# Interface edits in a nanobody against an MmcQ/YjbR family protein

The target is an MmcQ/YjbR family DNA-binding protein from Gemmatimonadota.

Target sequence: MSAADLPADAGPPADRNALDRVRAICLSLPEAFEQAAWGEPTFRVRKKIFAMHASAGTHHGRGRDGLWCAAPVGVQQMLVRARPDAYFIPPYVGVKGWIGIHIDAVDDAELRGLIIQSYCRIAPRKLQALVED

Starting nanobody, numbered sequentially along the chain: QVQLVESGGGLVQAGGSLRLSCAASGSISRINIMGWYRQAPGKQRELVAAILSYLPPFYADSVKGRFTISRDNAKNTVYLQMNSLKPGDTAVYYCNLVNNDRDSDNIYWGQGTQVTVSS

The two are predicted to dock like this:
């Protein structure tokens, strides 16, 4: 049983919209599926995680829903420098160049771009070719 | 594997304009980042502008409002329109491409093109 199966608790109600936005984008990608890990939704393709949700009510969320995505070399530093209000270095995977996104600070087009970038870094090339622009 | 060909550099008076171009060819991933960096003598290479496939362009604070990066995805070509040039913009400008594929360390650099802004 994952933490995603538990009754909603202490997390701020406004953050349900953030996860809905993430799910709509992530689950539209070829063979993408949701699976909970460490009490949080994760989004995977061929068993590998390409996006990890961090709830606002948890230690990692610090009052704002976040999404952690893989990123190409150098992109983490560029985004954090350019938009520190929207981007941060996530715990654990930040040392690998993953980017943390404050979901409420980005629109759907930007969120989709970040998610697709992560997906195409993780997924096999045949599946990448199926991603619609 | 990836070749980057820059053009458009040169000598220009302060207040003038230049347009840089960089054409990429070879094994380019569908999702990639193209951008421009610059390096003045004795200084570290610094980001000027970058464009990702799905994100708004990024600019260094020192060039915001004066430089515009754009991209023709069909040609894998990135452009840098540089307006209101200042002597402090004098540098070698390098085109950069980062492939976003499963082999995560695919970073490519052009040979550089000199931009010299005279006062």
């Amino acid at each position: 049983m994952s933490a995603a199966d538990l009754p909603a608790d202490a997390g701020p109600p406004a953050d349900r919209n953030a996860l809905d936005r993430v799910r709509a984008i992530c689950l539209s990608l070829p063979e993408a599926f949701e699976q909970a890990a460490w009490g949080e939704p994760t989004f995977r393709v061929r068993k590998k995680i390409f996006a990890m949700h961090a709830s606002a009510g948890t230690h990692h969320g610090r009052g704002r829903d976040g999404l952690w995505c893989a990123a190409p070399v150098g992109v983490q530093q560029m985004l954090v420098r350019a938009r520190p209000d929207a981007y941060f270095i996530p715990p654990y995977v930040g040392v690998k160049g993953w980017i943390g996104i404050h979901i409420d600070a980005v629109d759907d087009a930007e969120l989709r771009g970040l998610i697709i970038q992560s997906y195409c870094r993780i997924a096999p090339r045949k599946l990448q070719a199926l991603v619609e622009d | 594997q990836v070749q980057l060909v820059e053009s458009g550099g040169g000598l220009v008076q302060a207040g003038g304009s230049l347009r840089l171009s960089c054409a990429a060819s070879g094994s380019i991933s569908r999702i990639n980042i193209m951008g421009w960096y610059r390096q003045a003598p004795g200084k570290q290479r610094e980001l000027v502008a970058a464009i990702l496939s799905y994100l708004p362009p990024f600019y260094a604070d020192s060039v915001k409002g004066r430089f515009t990066i754009s991209r023709d995805n069909a040609k894998n070509t990135v452009y840098l329109q540089m307006n209101s040039l200042k002597p402090g913009d004098t540098a070698v400008y390098y085109c950069n491409l980062v492939n976003n594929d499963r082999d995560s360390d695919n970073i490519y650099w052009g040979q550089g093109t000199q931009v010299t802004v005279s006062s």

All structures and effects on binding are computed, and none has been measured.

1. With L52H+Y54G+R102H, the nanobody is predicted to bind more poorly than the reference, initially the starting design. His52 gains a hydrogen bond to target Gln117, and His102 removes a positive charge near target Lys48. However, Gly54 gives up the tyrosine's packing against target Gly113 and Ile116 and its hydrogen bond to Asp133, which may outweigh both benefits.

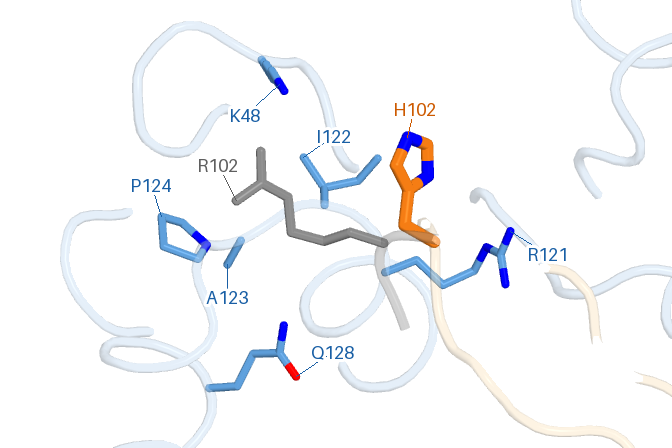
R102H near target Lys48 and Arg121, with the old side chain gray, the new one orange and target residues blue. Here and below, any dashes link polar atoms that lie close in one sampled model; the text counts only contacts that most of the models share.

2. I33V+L55I+F58R renders the binder far less potent in the prediction. Val33 loses packing against target Pro72 and Val75, while Ile55 keeps the leucine's contacts. Arg58 loses target Leu79 and brings charge to the nonpolar Met78 and Ala82, a plausible but unisolated cost.

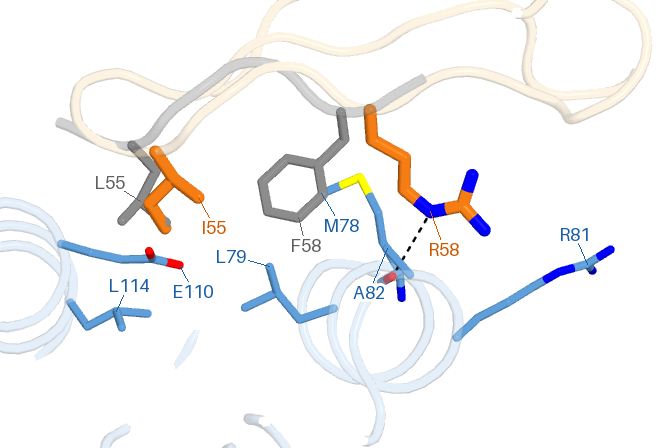
F58R and L55I with target Met78, Leu79, Ala82, Glu110 and Leu114.

3. Against the reference, D101K is predicted to be weaker. Asp101 forms a salt bridge with target Arg125, whereas Lys101 only grazes target Arg121. A positive side chain probably suits this arginine-rich surface poorly.

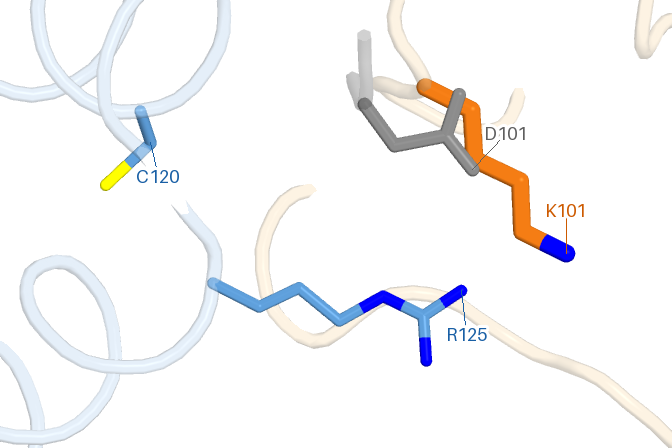
D101K with target Cys120 and Arg125.

4. The modelled affinity of R30D+I33L+Y54F trails that of the reference. Asp30 pairs with target Arg125, replacing the arginine's bonds to target Gln128, Val131 and Asp133. Leu33 sits more loosely, and Phe54 keeps ring packing but lacks the hydroxyl that bonds to target Asp133. The pose also shifts, obscuring each edit's share.

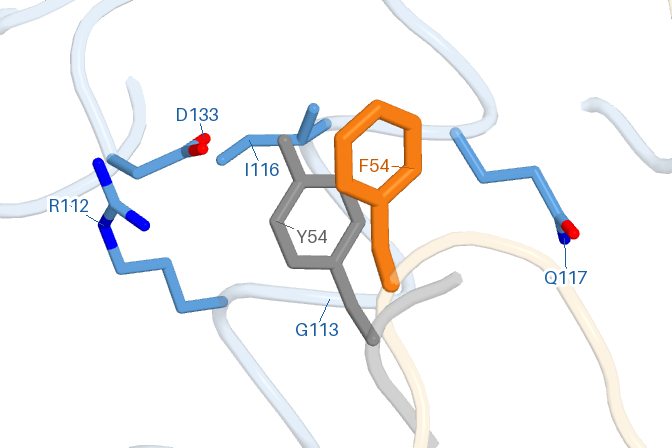
Y54F with target Gly113, Ile116, Gln117 and Asp133.

5. R30Y+Y54F+L55E is expected to make a far poorer binder than the reference. The candidate cannot be placed reliably on the target, so its contacts are unknown. One possible cause is that Glu55 puts a negative charge where leucine lies against target Glu110 and Leu114.

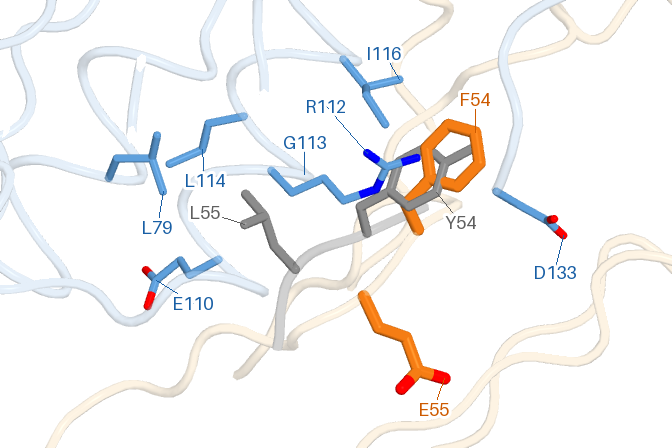
Y54F and L55E with target Glu110, Gly113, Leu114 and Ile116.

6. R30T+A50S+F58Y sharply lowers predicted potency. Thr30 loses the arginine's hydrogen bonds and salt bridge without finding a stable partner. Ser50, like alanine, only brushes target Met78, and Tyr58 keeps target Met78 and Ala82 but loses Leu79. Both the lost bonds and the new hydroxyls beside a nonpolar patch may contribute.

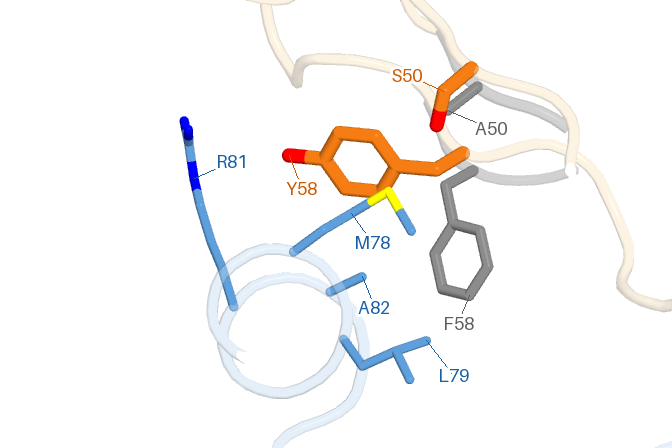
F58Y and A50S with target Met78, Leu79 and Ala82.

7. Compared with the reference, N32E is computed to be stronger. Asn32 has no lasting contact, but the longer, charged Glu32 rests against target Pro72 and forms a salt bridge with Arg121. These gains apparently outweigh the losses from a shifted pose, including the bridge from binder Arg30 to target Asp133. This candidate becomes the reference.

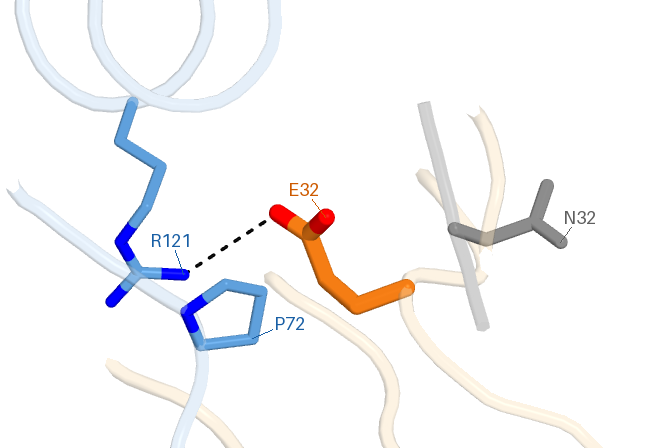
N32E with target Pro72 and Arg121.

8. The predicted affinity conferred by L52P falls below that of the reference. Leu52 lightly touches target Val75, and Pro52 has no stable contact. The cost may be indirect: the pose shifts, and binder Glu32 loses both target Pro72 and Arg121.

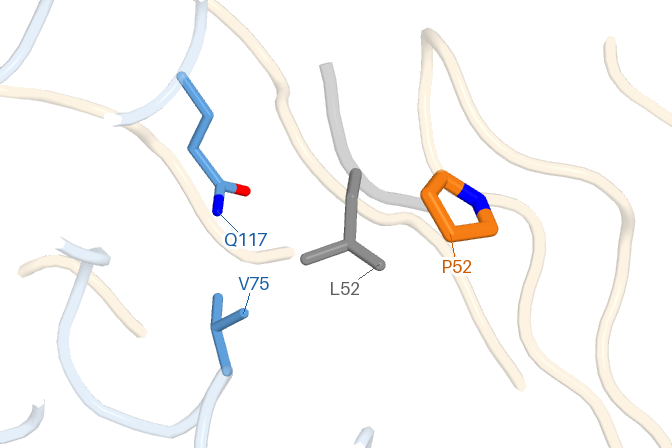
L52P with target Val75 and Gln117.

9. N106S is predicted to give a poorer binder than the reference. Neither Asn106 nor Ser106 engages the target consistently, so the contacts do not explain the result.

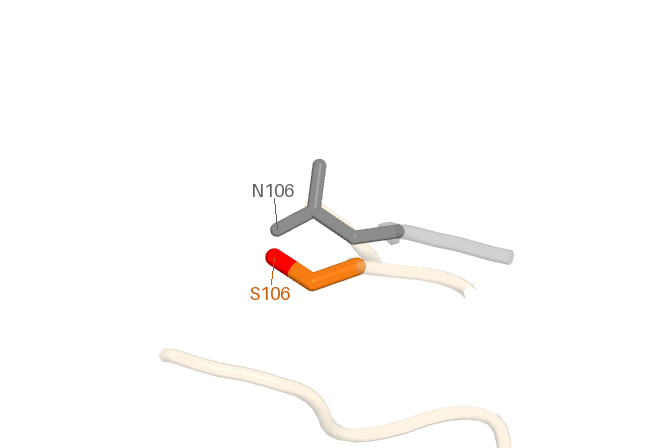
N106S, with no target residue close enough to be drawn.

10. F58V+N100S+D103A leaves modelled potency about the same. Val58 trades the ring's packing against target Met78 for light contact with Met78, Leu79 and Ala82. Ser100, like asparagine, skims target Arg121. The Ala103 backbone gains a hydrogen bond to that arginine, and binder Asp101 pairs with target Arg125, perhaps offsetting the loss of binder Glu32's salt bridge. These edits are not kept.

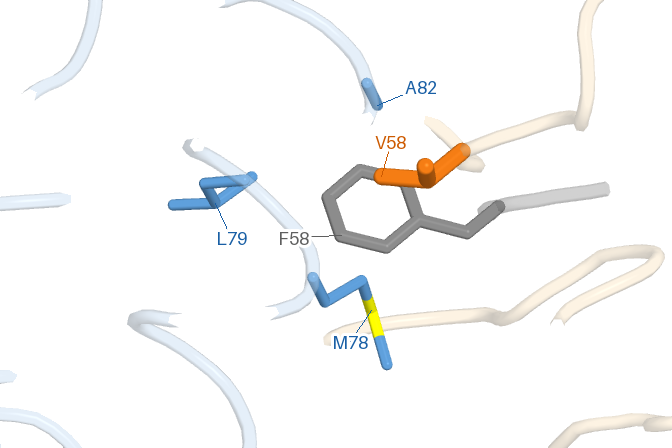
F58V with target Met78, Leu79 and Ala82.

11. Relative to the reference, Y54F+F58Q+V98I is predicted to be far weaker. Phe54 retains target Gly113 but loses Ile116 and Gln117, polar Gln58 leaves target Met78, and Ile98 moves from target Val73 to Gly74 and Val75. The pose shifts and binder Glu32 loses its salt bridge, but no single edit can be blamed.

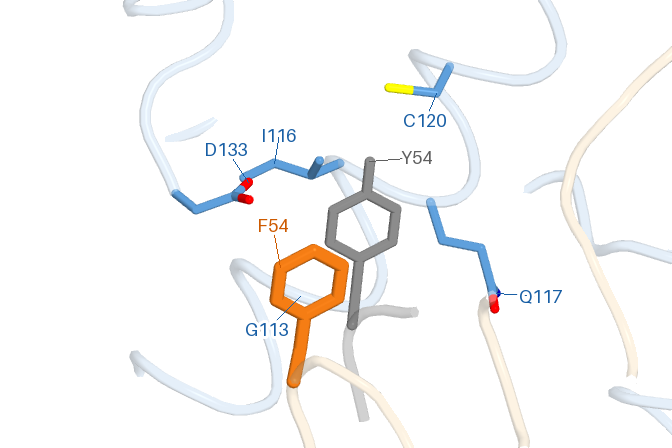
Y54F with target Gly113, Ile116 and Gln117.

12. The computed affinity of I33V+F58V+R102D exceeds that of the reference. Both valines make lighter contact than their predecessors around target Val75 and Met78. Arg102 has no stable partner, whereas Asp102 just reaches target Arg125. A better charge match may help, though these faint contacts do not establish the cause. All three edits enter the reference.

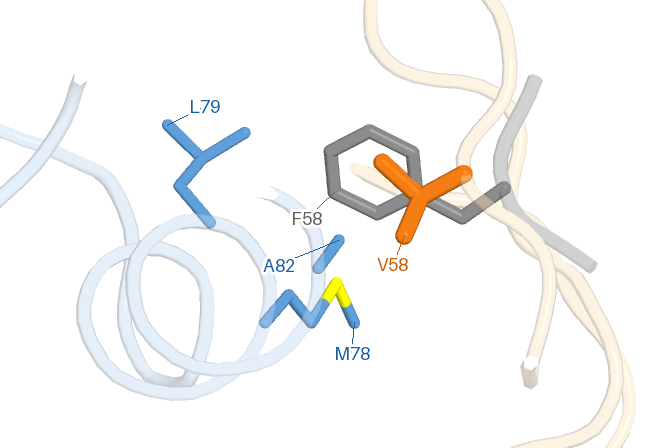
F58V beside target Met78, Leu79 and Ala82.

13. V33I+Y54N+I107W is expected to yield a much poorer binder than the reference. Ile33 restores packing against target Val75 and Met78, and Trp107, like isoleucine, lies against target Val73. The small, polar Asn54 only grazes target Gly113 and Ile116, making the missing ring a likely cause.

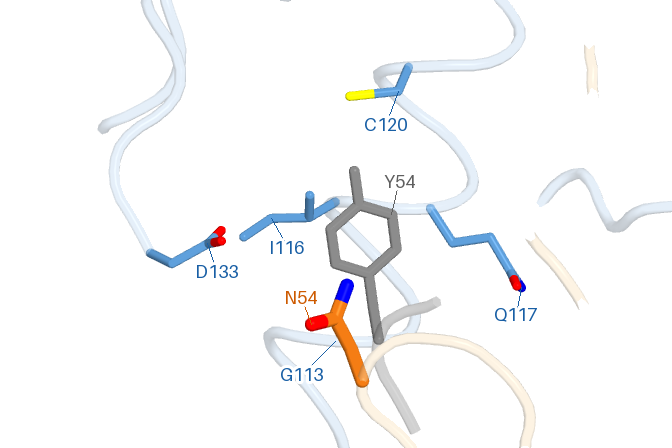
Y54N with target Gly113, Ile116 and Gln117.

14. R30W makes the binder less potent in the model. Arg30 lies against target Cys120 and forms hydrogen bonds to its backbone and to Gln128. Trp30 instead rests against target Arg125. Losing those bonds seems to cost more than is gained by removing a positive charge near Arg125.

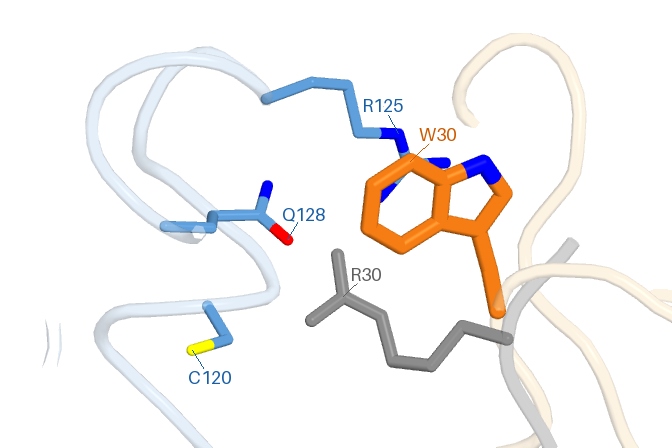
R30W with target Cys120, Arg125 and Gln128.

15. Against the reference, Y54D is predicted to be far weaker. Asp54 forfeits the ring's packing against target Gly113, Ile116 and Gln117 and places negative charge near Asp133. Binder Arg30 also loses its hydrogen bonds. This single edit isolates position 54, where lost packing and repulsion probably act together.

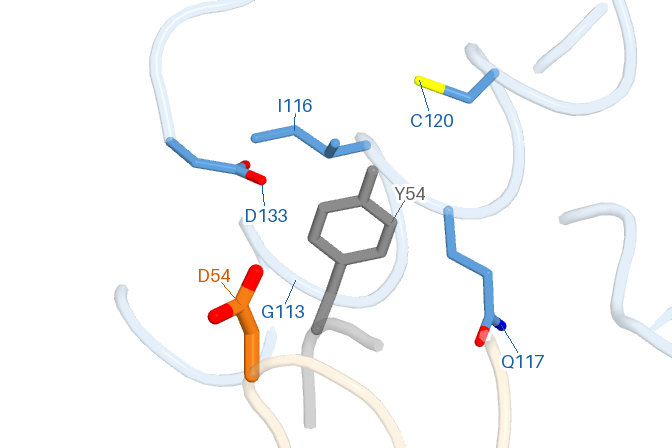
Y54D with target Gly113, Ile116, Gln117 and Asp133.

16. The predicted affinity conferred by L52P surpasses that of the reference, and the edit is kept. Leu52 packs against target Val75, whereas Pro52 only brushes target Gln117, so direct contacts do not explain the gain. Proline may favor a loop shape that is useful only alongside I33V+F58V+R102D, which would also fit its unfavorable result in candidate 8.

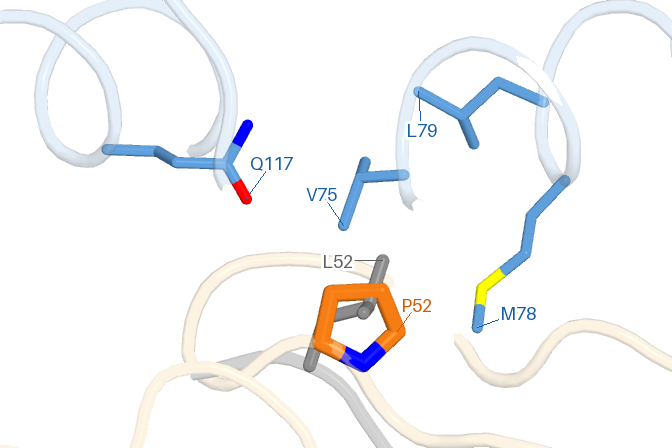
L52P with target Val75, Met78, Leu79 and Gln117.

The best design is candidate 16, carrying N32E+I33V+L52P+F58V+R102D. It is predicted to bind far better than the starting nanobody, with a confidently modelled interface.

Final sequence: QVQLVESGGGLVQAGGSLRLSCAASGSISRIEVMGWYRQAPGKQRELVAAIPSYLPPVYADSVKGRFTISRDNAKNTVYLQMNSLKPGDTAVYYCNLVNNDDDSDNIYWGQGTQVTVSS

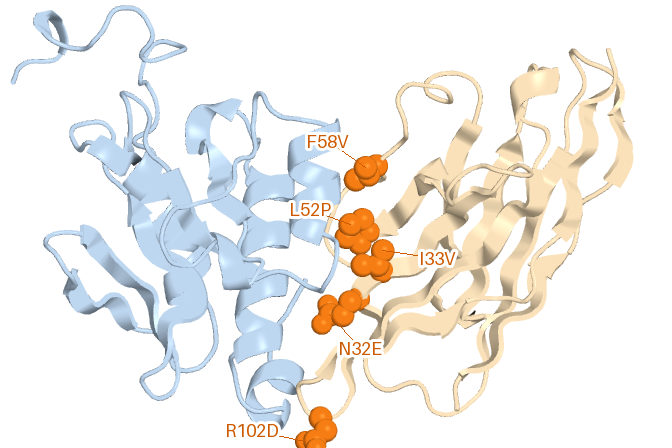
The final complex, with the target pale blue, the binder pale orange and side chains that differ from the start as orange spheres.

The predictions favor a binder that covers the target's nonpolar patches and offers acidic side chains to its arginines. Binder Tyr54 and Leu55 supply an aromatic ring and an aliphatic chain against the target helix at Gly113 to Gln117. Nonpolar binder residues also cover target Met78 (through Leu47 and Ala50) and target Val73 (through Val98 and Ile107). Binder Glu32 and Asp105 pair with target Arg121, while binder Arg30 provides a long side chain that reaches target Cys120 and hydrogen-bonds to Gln128.

The predictions disfavor lysine at binder position 101, serine at 106 and tryptophan at 30. Every candidate replacing Tyr54 fares worse, although only aspartate is tested alone. Binder position 58 appears to need nonpolar character more than bulk, since valine is accepted while arginine, glutamine and tyrosine accompany large losses, always alongside other edits. Proline at binder position 52 is favored only in the later background, so a rejected edit can merit another test once the rest of the interface changes.